Mutating a minibinder against cytochrome c5

The target was cytochrome c5 from Azotobacter vinelandii.

Target sequence: GGGARSGDDVVAKYCNACHGTGLLNAPKVGDSAAWKTRADAKGGLDGLLAQSLSGLNAMPPKGTCADCSDDELKAAIGKMSGL

Starting binder sequence: ESLAERFLRILRRSPREALRFIRELRRRGVSKEDLYRIITIASIRAYERGDERAMREILELAKRLQ

Modelled complex:
Amino acid sequence: GGGARSGDDVVAKYCNACHGTGLLNAPKVGDSAAWKTRADAKGGLDGLLAQSLSGLNAMPPKGTCADCSDDELKAAIGKMSGL
Amino acid sequence: ESLAERFLRILRRSPREALRFIRELRRRGVSKEDLYRIITIASIRAYERGDERAMREILELAKRLQ
């Protein structure tokens, strides 16, 4: 299990800083075509999770949420991507 | 003081100076990936603080780096 935080809460606190505006080509919250392209290249939602844990390009590890569980991050990615 | 916090402090004084700060780091050999992470971490800090002006300025600054 994850912590007590919902995917919406994690997105609201951390992810929106970049994914809300598309900063440095971050796929925007709700832009399912952009997220699907990334997911298809990386092995789906689990692949996106793996990339978020280590960090990728401009995205820092876990989007700087050091205490987010894997389940919390996966839920956040699911909310942003619609996958 | 982290580089992201230093970037934000400089940005508060002058977006032009903040852009020069990033470009100077690039000239000194800091990778593009690391520079972009300074910017994204700064955006997260500004977002956490509700500093909407800083977020807009960071977004505009990033366009000029691309």

Every structure and effect on binding described here was a computed estimate, not a measurement.

1. T40V+I41R+R45M was predicted to be unfavorable for binding. All three positions lay on the binder's third helix. Thr40 had rested against the target's Cys18 and Ala58 and hydrogen-bonded to the Ala58 backbone. Valine, similar in shape but without a hydroxyl, kept the packing and added the target's Pro60, but lost the bond. Binder Ile41 had lain against that proline, whereas arginine only grazed it, and position 45 went from marginal contact to nothing steady. Binder Tyr47 also lost its hydrogen bond to the target's Asn16. These losses probably outweighed some new packing nearby, and the starting sequence remained the working design.

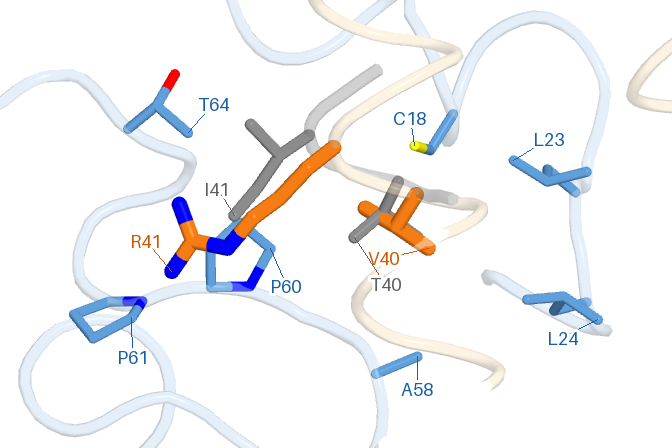
T40V and I41R near the target's Cys18, Ala58 and Pro60, with old side chains in gray, new ones in orange and target residues in blue. These views use one predicted model apiece and draw its polar contacts as dashes; the text goes by what most predictions agree on, which may be fewer bonds.

2. Under the E33M+Y36G variant, interaction with the target was expected to be essentially unaffected. On the third helix, methionine leaned on the target's Asn57 as glutamate had. Removing the ring of binder Tyr36 gave up most of its contact with the target's Leu24 and Ala58, while binder Ile39 gained contact with the target's Leu23. The ring therefore looked dispensable, perhaps because one hydrophobic contact made up for another. Neither mutation was kept.

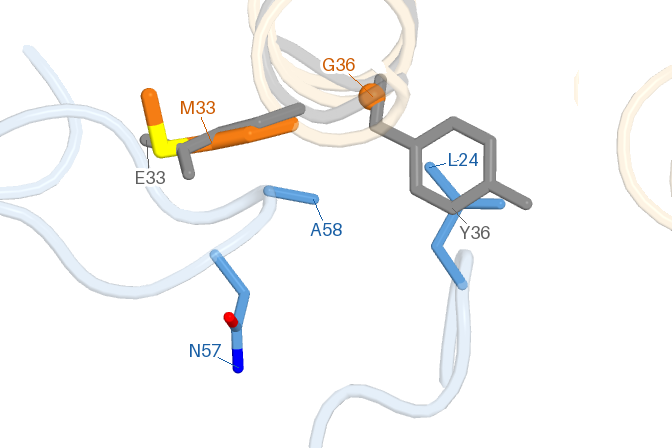
E33M and Y36G beside the target's Leu24, Asn57 and Ala58.

3. Introducing E33Y+R37L+R45N into the binder sharply lowered its predicted affinity. The variant could not be placed reliably on the target, so only the old contacts offered clues. Binder Arg37, on the third helix, had hydrogen-bonded to the backbone of the target's Asn57 and lain against Ala58. A leucine side chain cannot form such a bond, which was a plausible cause, although the other two mutations could have contributed. The working design was unchanged.

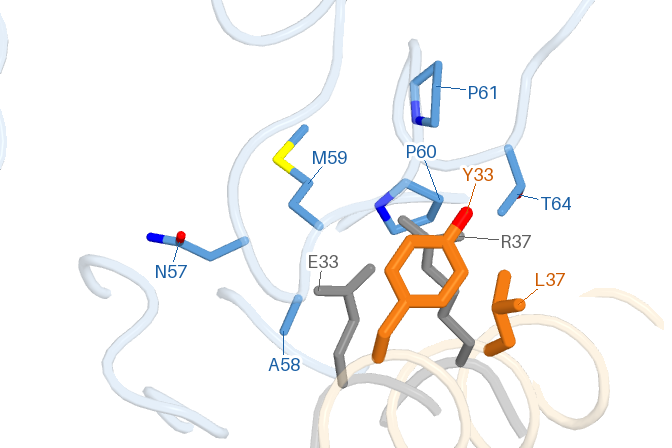
R37L and E33Y, with the old binder laid onto the new pose, near the target's Asn57, Ala58, Met59 and Pro60.

4. Y36G+I41R was modelled as strongly unfavorable for binding. No trustworthy arrangement of the complex emerged. The pair removed the binder tyrosine that had covered the target's Leu24 and Ala58, and put a long, charged side chain where isoleucine had met the target's Pro60. Since Y36G had been tolerated in round 2, suspicion fell on the arginine, or on losing both hydrophobic contacts together. The pair was dropped.

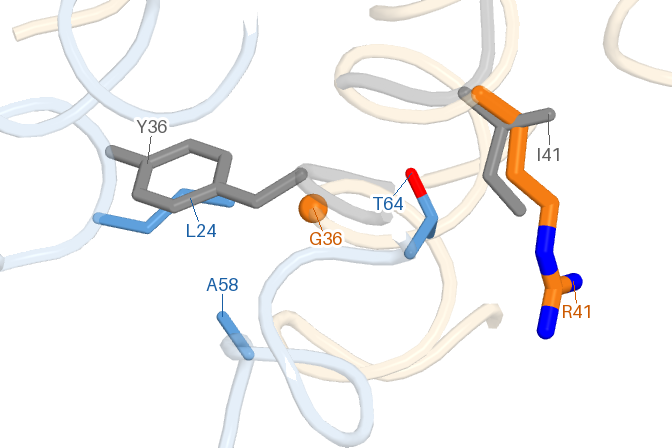
Y36G and I41R, with the old binder laid onto the new pose, alongside the target's Leu24, Ala58 and Thr64.

5. Under the T40F+S43L+Q66L variant, interaction with the target was predicted to be heavily disfavored. Again the binder's placement was uncertain. In the working design, Thr40 and Ser43 had hydrogen-bonded to the target's backbone at Ala58 and Ala17, respectively, while Gln66 at the binder's end touched the target's Leu24. Small residues so close to a backbone often have little spare room, so phenylalanine and leucine may have crowded the interface as well as removing hydroxyls. None of the three was retained.

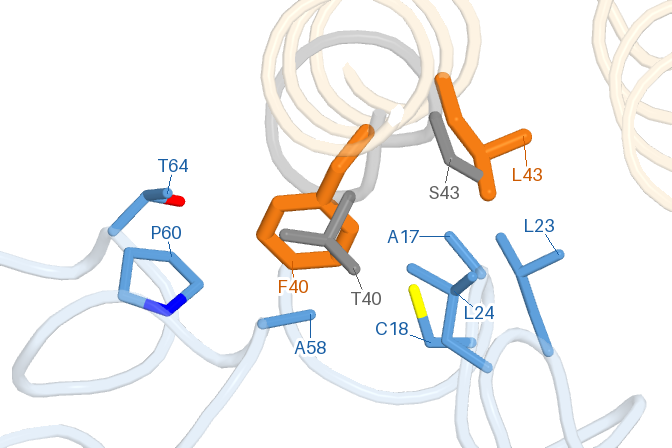
T40F and S43L among the target's Ala17, Cys18, Leu23, Leu24 and Ala58.

6. Introducing Y36G+S43A into the binder raised its computed affinity. Binder Gly36 only brushed the target's Leu24 and Ala58, and Ala43 traded serine's hydrogen bond for light contact with the target's Ala17 and Leu23. Binder Ile39 again gained the target's Leu23, but Ile44 lost its packing against the target's Ala17, and Tyr47 its hold on the target's Ala12. The contacts, mostly losses, did not explain the gain. Alanine favors a helix more than serine does and is easier to bury, which may have helped, but S43A was not tested alone. This variant became the working design.

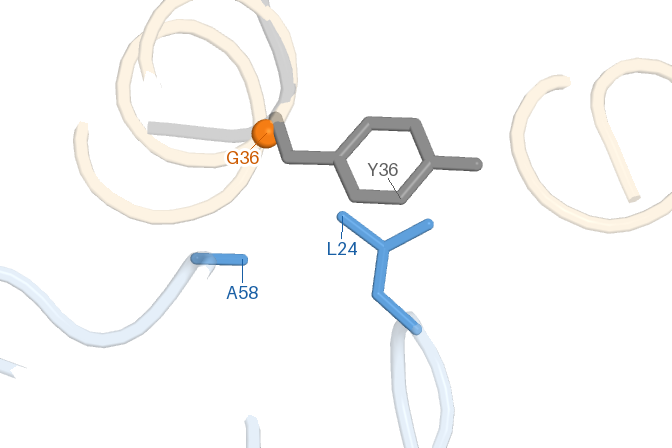
Y36G next to the target's Leu24 and Ala58.

7. L35A was predicted to be favorable for binding. As a lone mutation it could take the credit, yet neither leucine nor alanine at this third-helix position made lasting contact with the target. The effect was presumably indirect, perhaps through the way the binder's helices settled together. L35A was carried forward.

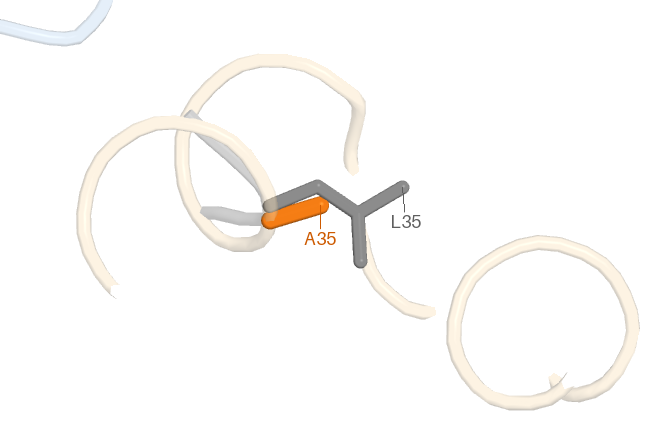
L35A in the binder, with no target residue near enough to be drawn.

8. Under the E33A+R37Q+L59Y variant, the modelled interaction with the target was about the same. Binder Ala33 still touched the target's Asn57. Gln37 preserved arginine's hydrogen bond to that residue's backbone and added one to the backbone of the target's Met59, suggesting that a neutral donor could serve here. On the binder's fourth helix, Tyr59 kept leucine's contact with the target's Thr21 but not with Leu23, which binder Ile39 also lost. Gains, including those at the target's Ala12 and Gly63, may have been cancelled by poorer coverage of this leucine. The working design stayed as it was.

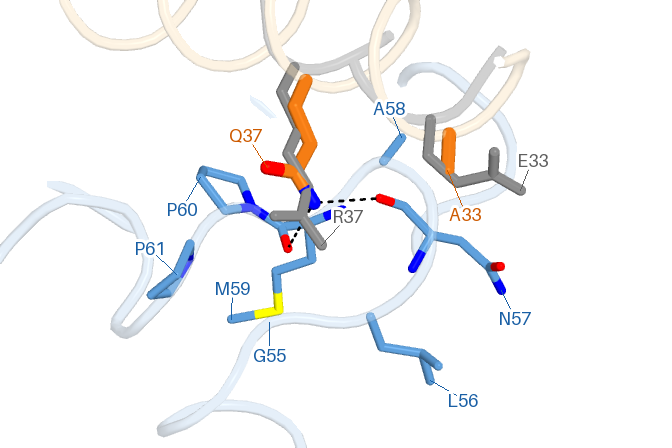
R37Q and E33A along the target loop from Gly55 to Pro61.

9. Introducing R37G+Y47R+M55L into the binder greatly lowered its expected affinity. The complex was too uncertain for new contacts to be read. Previously, binder Arg37 had engaged the target's Asn57, Ala58 and Pro60, binder Tyr47 had lain on the target's Asn16 and Ala17, and Met55 on the binder's fourth helix had made only glancing contact. As in round 3, a large drop accompanied the loss of a hydrogen-bonding side chain at position 37, though neither round isolated it. The mutations were discarded.

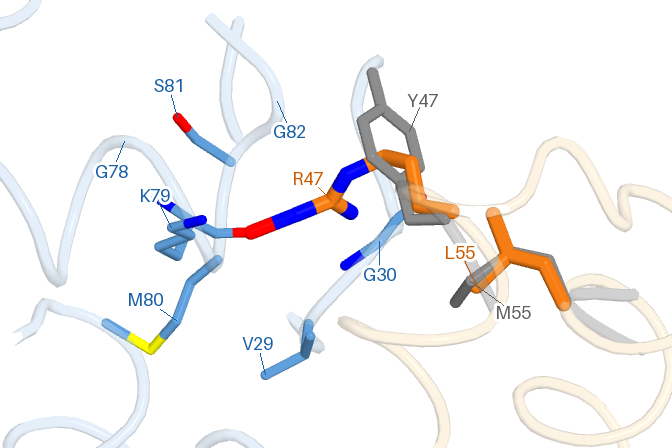
Y47R and M55L, with the old binder laid onto the new pose, near the target's Val29, Gly30 and Gly78 to Gly82.

10. E33R+T40S+I41L was computed to be highly unfavorable for binding. Binder Arg33 maintained contact with the target's Asn57. Ser40 kept the hydrogen bond to the target's Ala58 backbone but, lacking threonine's methyl group, no longer packed against Cys18 or Ala58. Leu41 lost isoleucine's contact with the target's Pro60 and merely skimmed Thr64, and binder Arg37 slipped off that proline too. These seemingly conservative swaps appeared to loosen a closely fitted patch, and the variant was set aside.

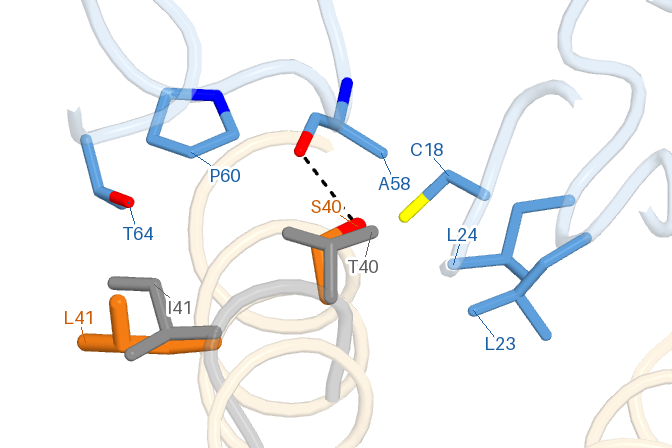
T40S and I41L facing the target's Cys18, Ala58, Pro60 and Thr64.

11. Under the E33M+Y47D+E52P variant, interaction with the target was predicted to be favored. Binder Met33 kept the contact with the target's Asn57, Asp47 held on to the target's Ala17 but not Asn16, and position 52 had no stable contact before or after. Nothing in the contacts accounted for the improvement. Proline can suit the start of a helix, so Pro52 might have steadied the binder's fourth helix, but its share could not be separated. All three mutations entered the working design.

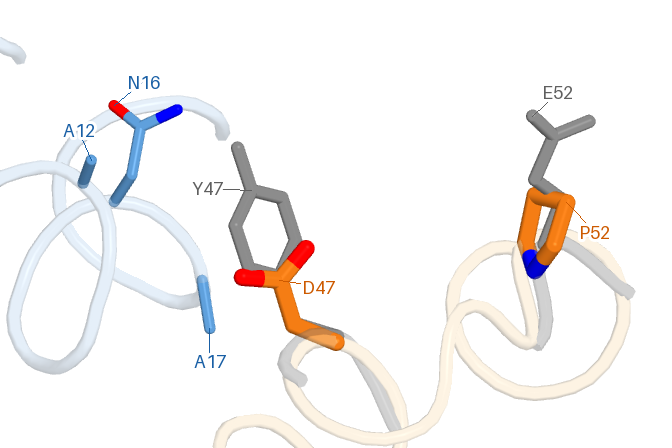
Y47D and E52P with the target's Ala12, Asn16 and Ala17.

12. Introducing A35L+T40S+D47Y into the binder steeply lowered its modelled affinity. Binder Ser40 once more kept its hydrogen bond while losing the packing against the target's Cys18 and Ala58. Tyr47 regained the target's Asn16, binder Ile39 lost the target's Leu23, and the restored Leu35 made no steady contact. Because A35L undid the helpful mutation of round 7, serine could not be given all the blame. The working design stood.

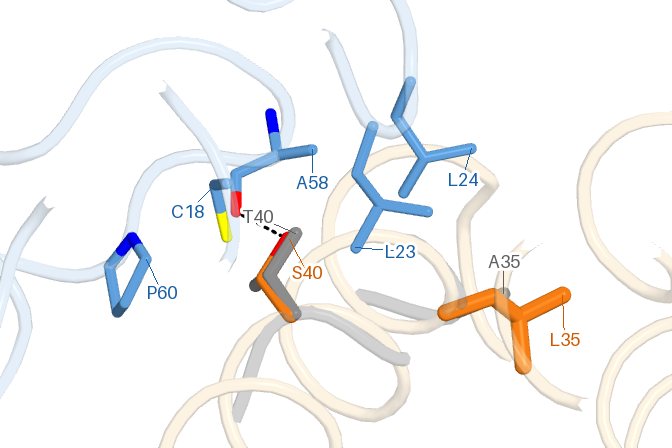
T40S and A35L with the target's Cys18, Leu23, Leu24, Ala58 and Pro60.

13. E57D+E60R+L65V was predicted to be slightly favorable for binding. None of these positions on the binder's fourth helix touched the target consistently, either before or after. A shift in surface charge or internal packing might have been responsible, but the contacts gave no answer. The three were carried forward.

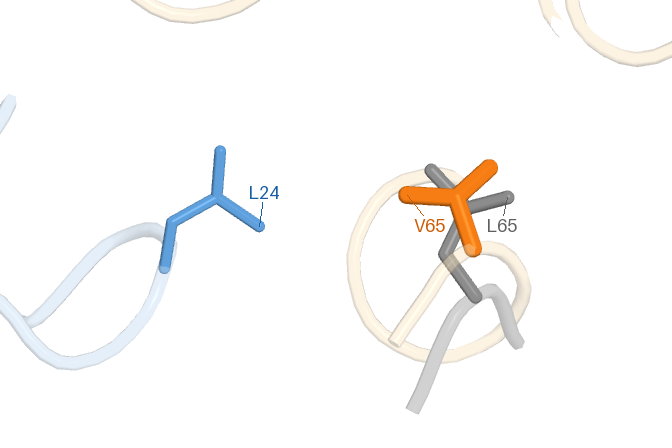
L65V near the target's Leu24.

14. Under the T40S+I41L variant, interaction with the target was expected to be strongly disfavored. Binder Ser40 retained only its bond to the target's Ala58 backbone. Where Ile41 had fitted against the target's Pro60 and Thr64, leucine just grazed Thr64, and binder Arg37 again lost the proline. This repeated round 10 without E33R, showing that the pair was enough for a large predicted loss, probably through poorer packing. The two were not adopted.

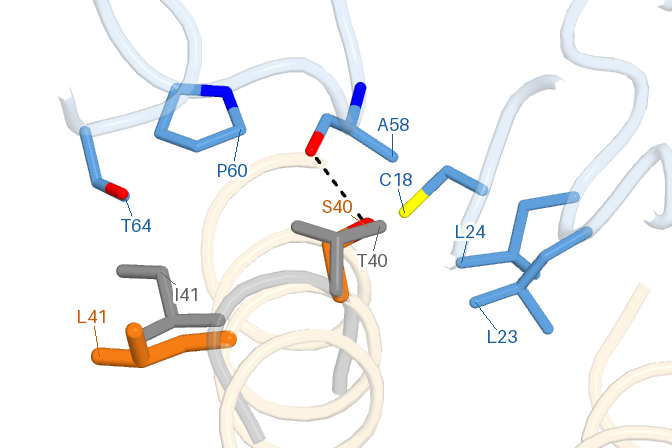
T40S and I41L amid the target's Cys18, Leu23, Ala58, Pro60 and Thr64.

The best design overall was the working design from round 13, carrying E33M+L35A+Y36G+S43A+Y47D+E52P+E57D+E60R+L65V. It was predicted to bind far better than the start, and its interface was modelled with confidence.

Final binder sequence: ESLAERFLRILRRSPREALRFIRELRRRGVSKMDAGRIITIAAIRADERGDPRAMRDILRLAKRVQ

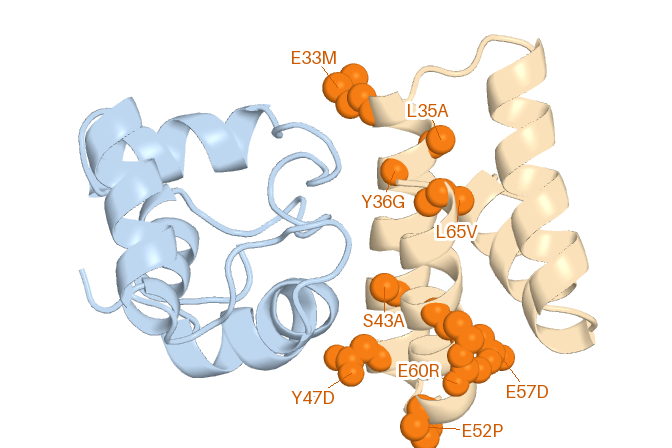
The whole final complex, with the target in pale blue, the binder in pale orange and side chains that differ from the start as orange spheres.

Against this target, the predictions favored a third helix fitted closely to the target loop from Asn57 to Thr64. Binder position 40 did best with threonine, which supplied both a hydrogen bond to the target's Ala58 backbone and packing against Cys18 and Ala58. Position 41 did best with isoleucine against the target's Pro60 and Thr64. Position 37 seemed to need a hydrogen-bond donor, arginine or possibly glutamine, reaching the target's Asn57 backbone. Alongside these, the binder's nonpolar Ile39, Ile58, Leu59 and Ala62, helped by Gln66, covered the target's Leu23 and Leu24, while binder Asp47 and Met55 met the target's Ala17.

The predictions also favored alanine at binder position 35 and, as a pair, glycine at 36 and alanine at 43, while position 33 appeared tolerant. They argued against bulk at 40 and 43, serine or valine at 40, arginine or leucine at 41, and leucine or glycine at 37, although each of these was tried only in combination. The predicted gains came from leaving the binder's Arg37, Thr40 and Ile41 intact while changing residues around them, several of which had no steady contact with the target.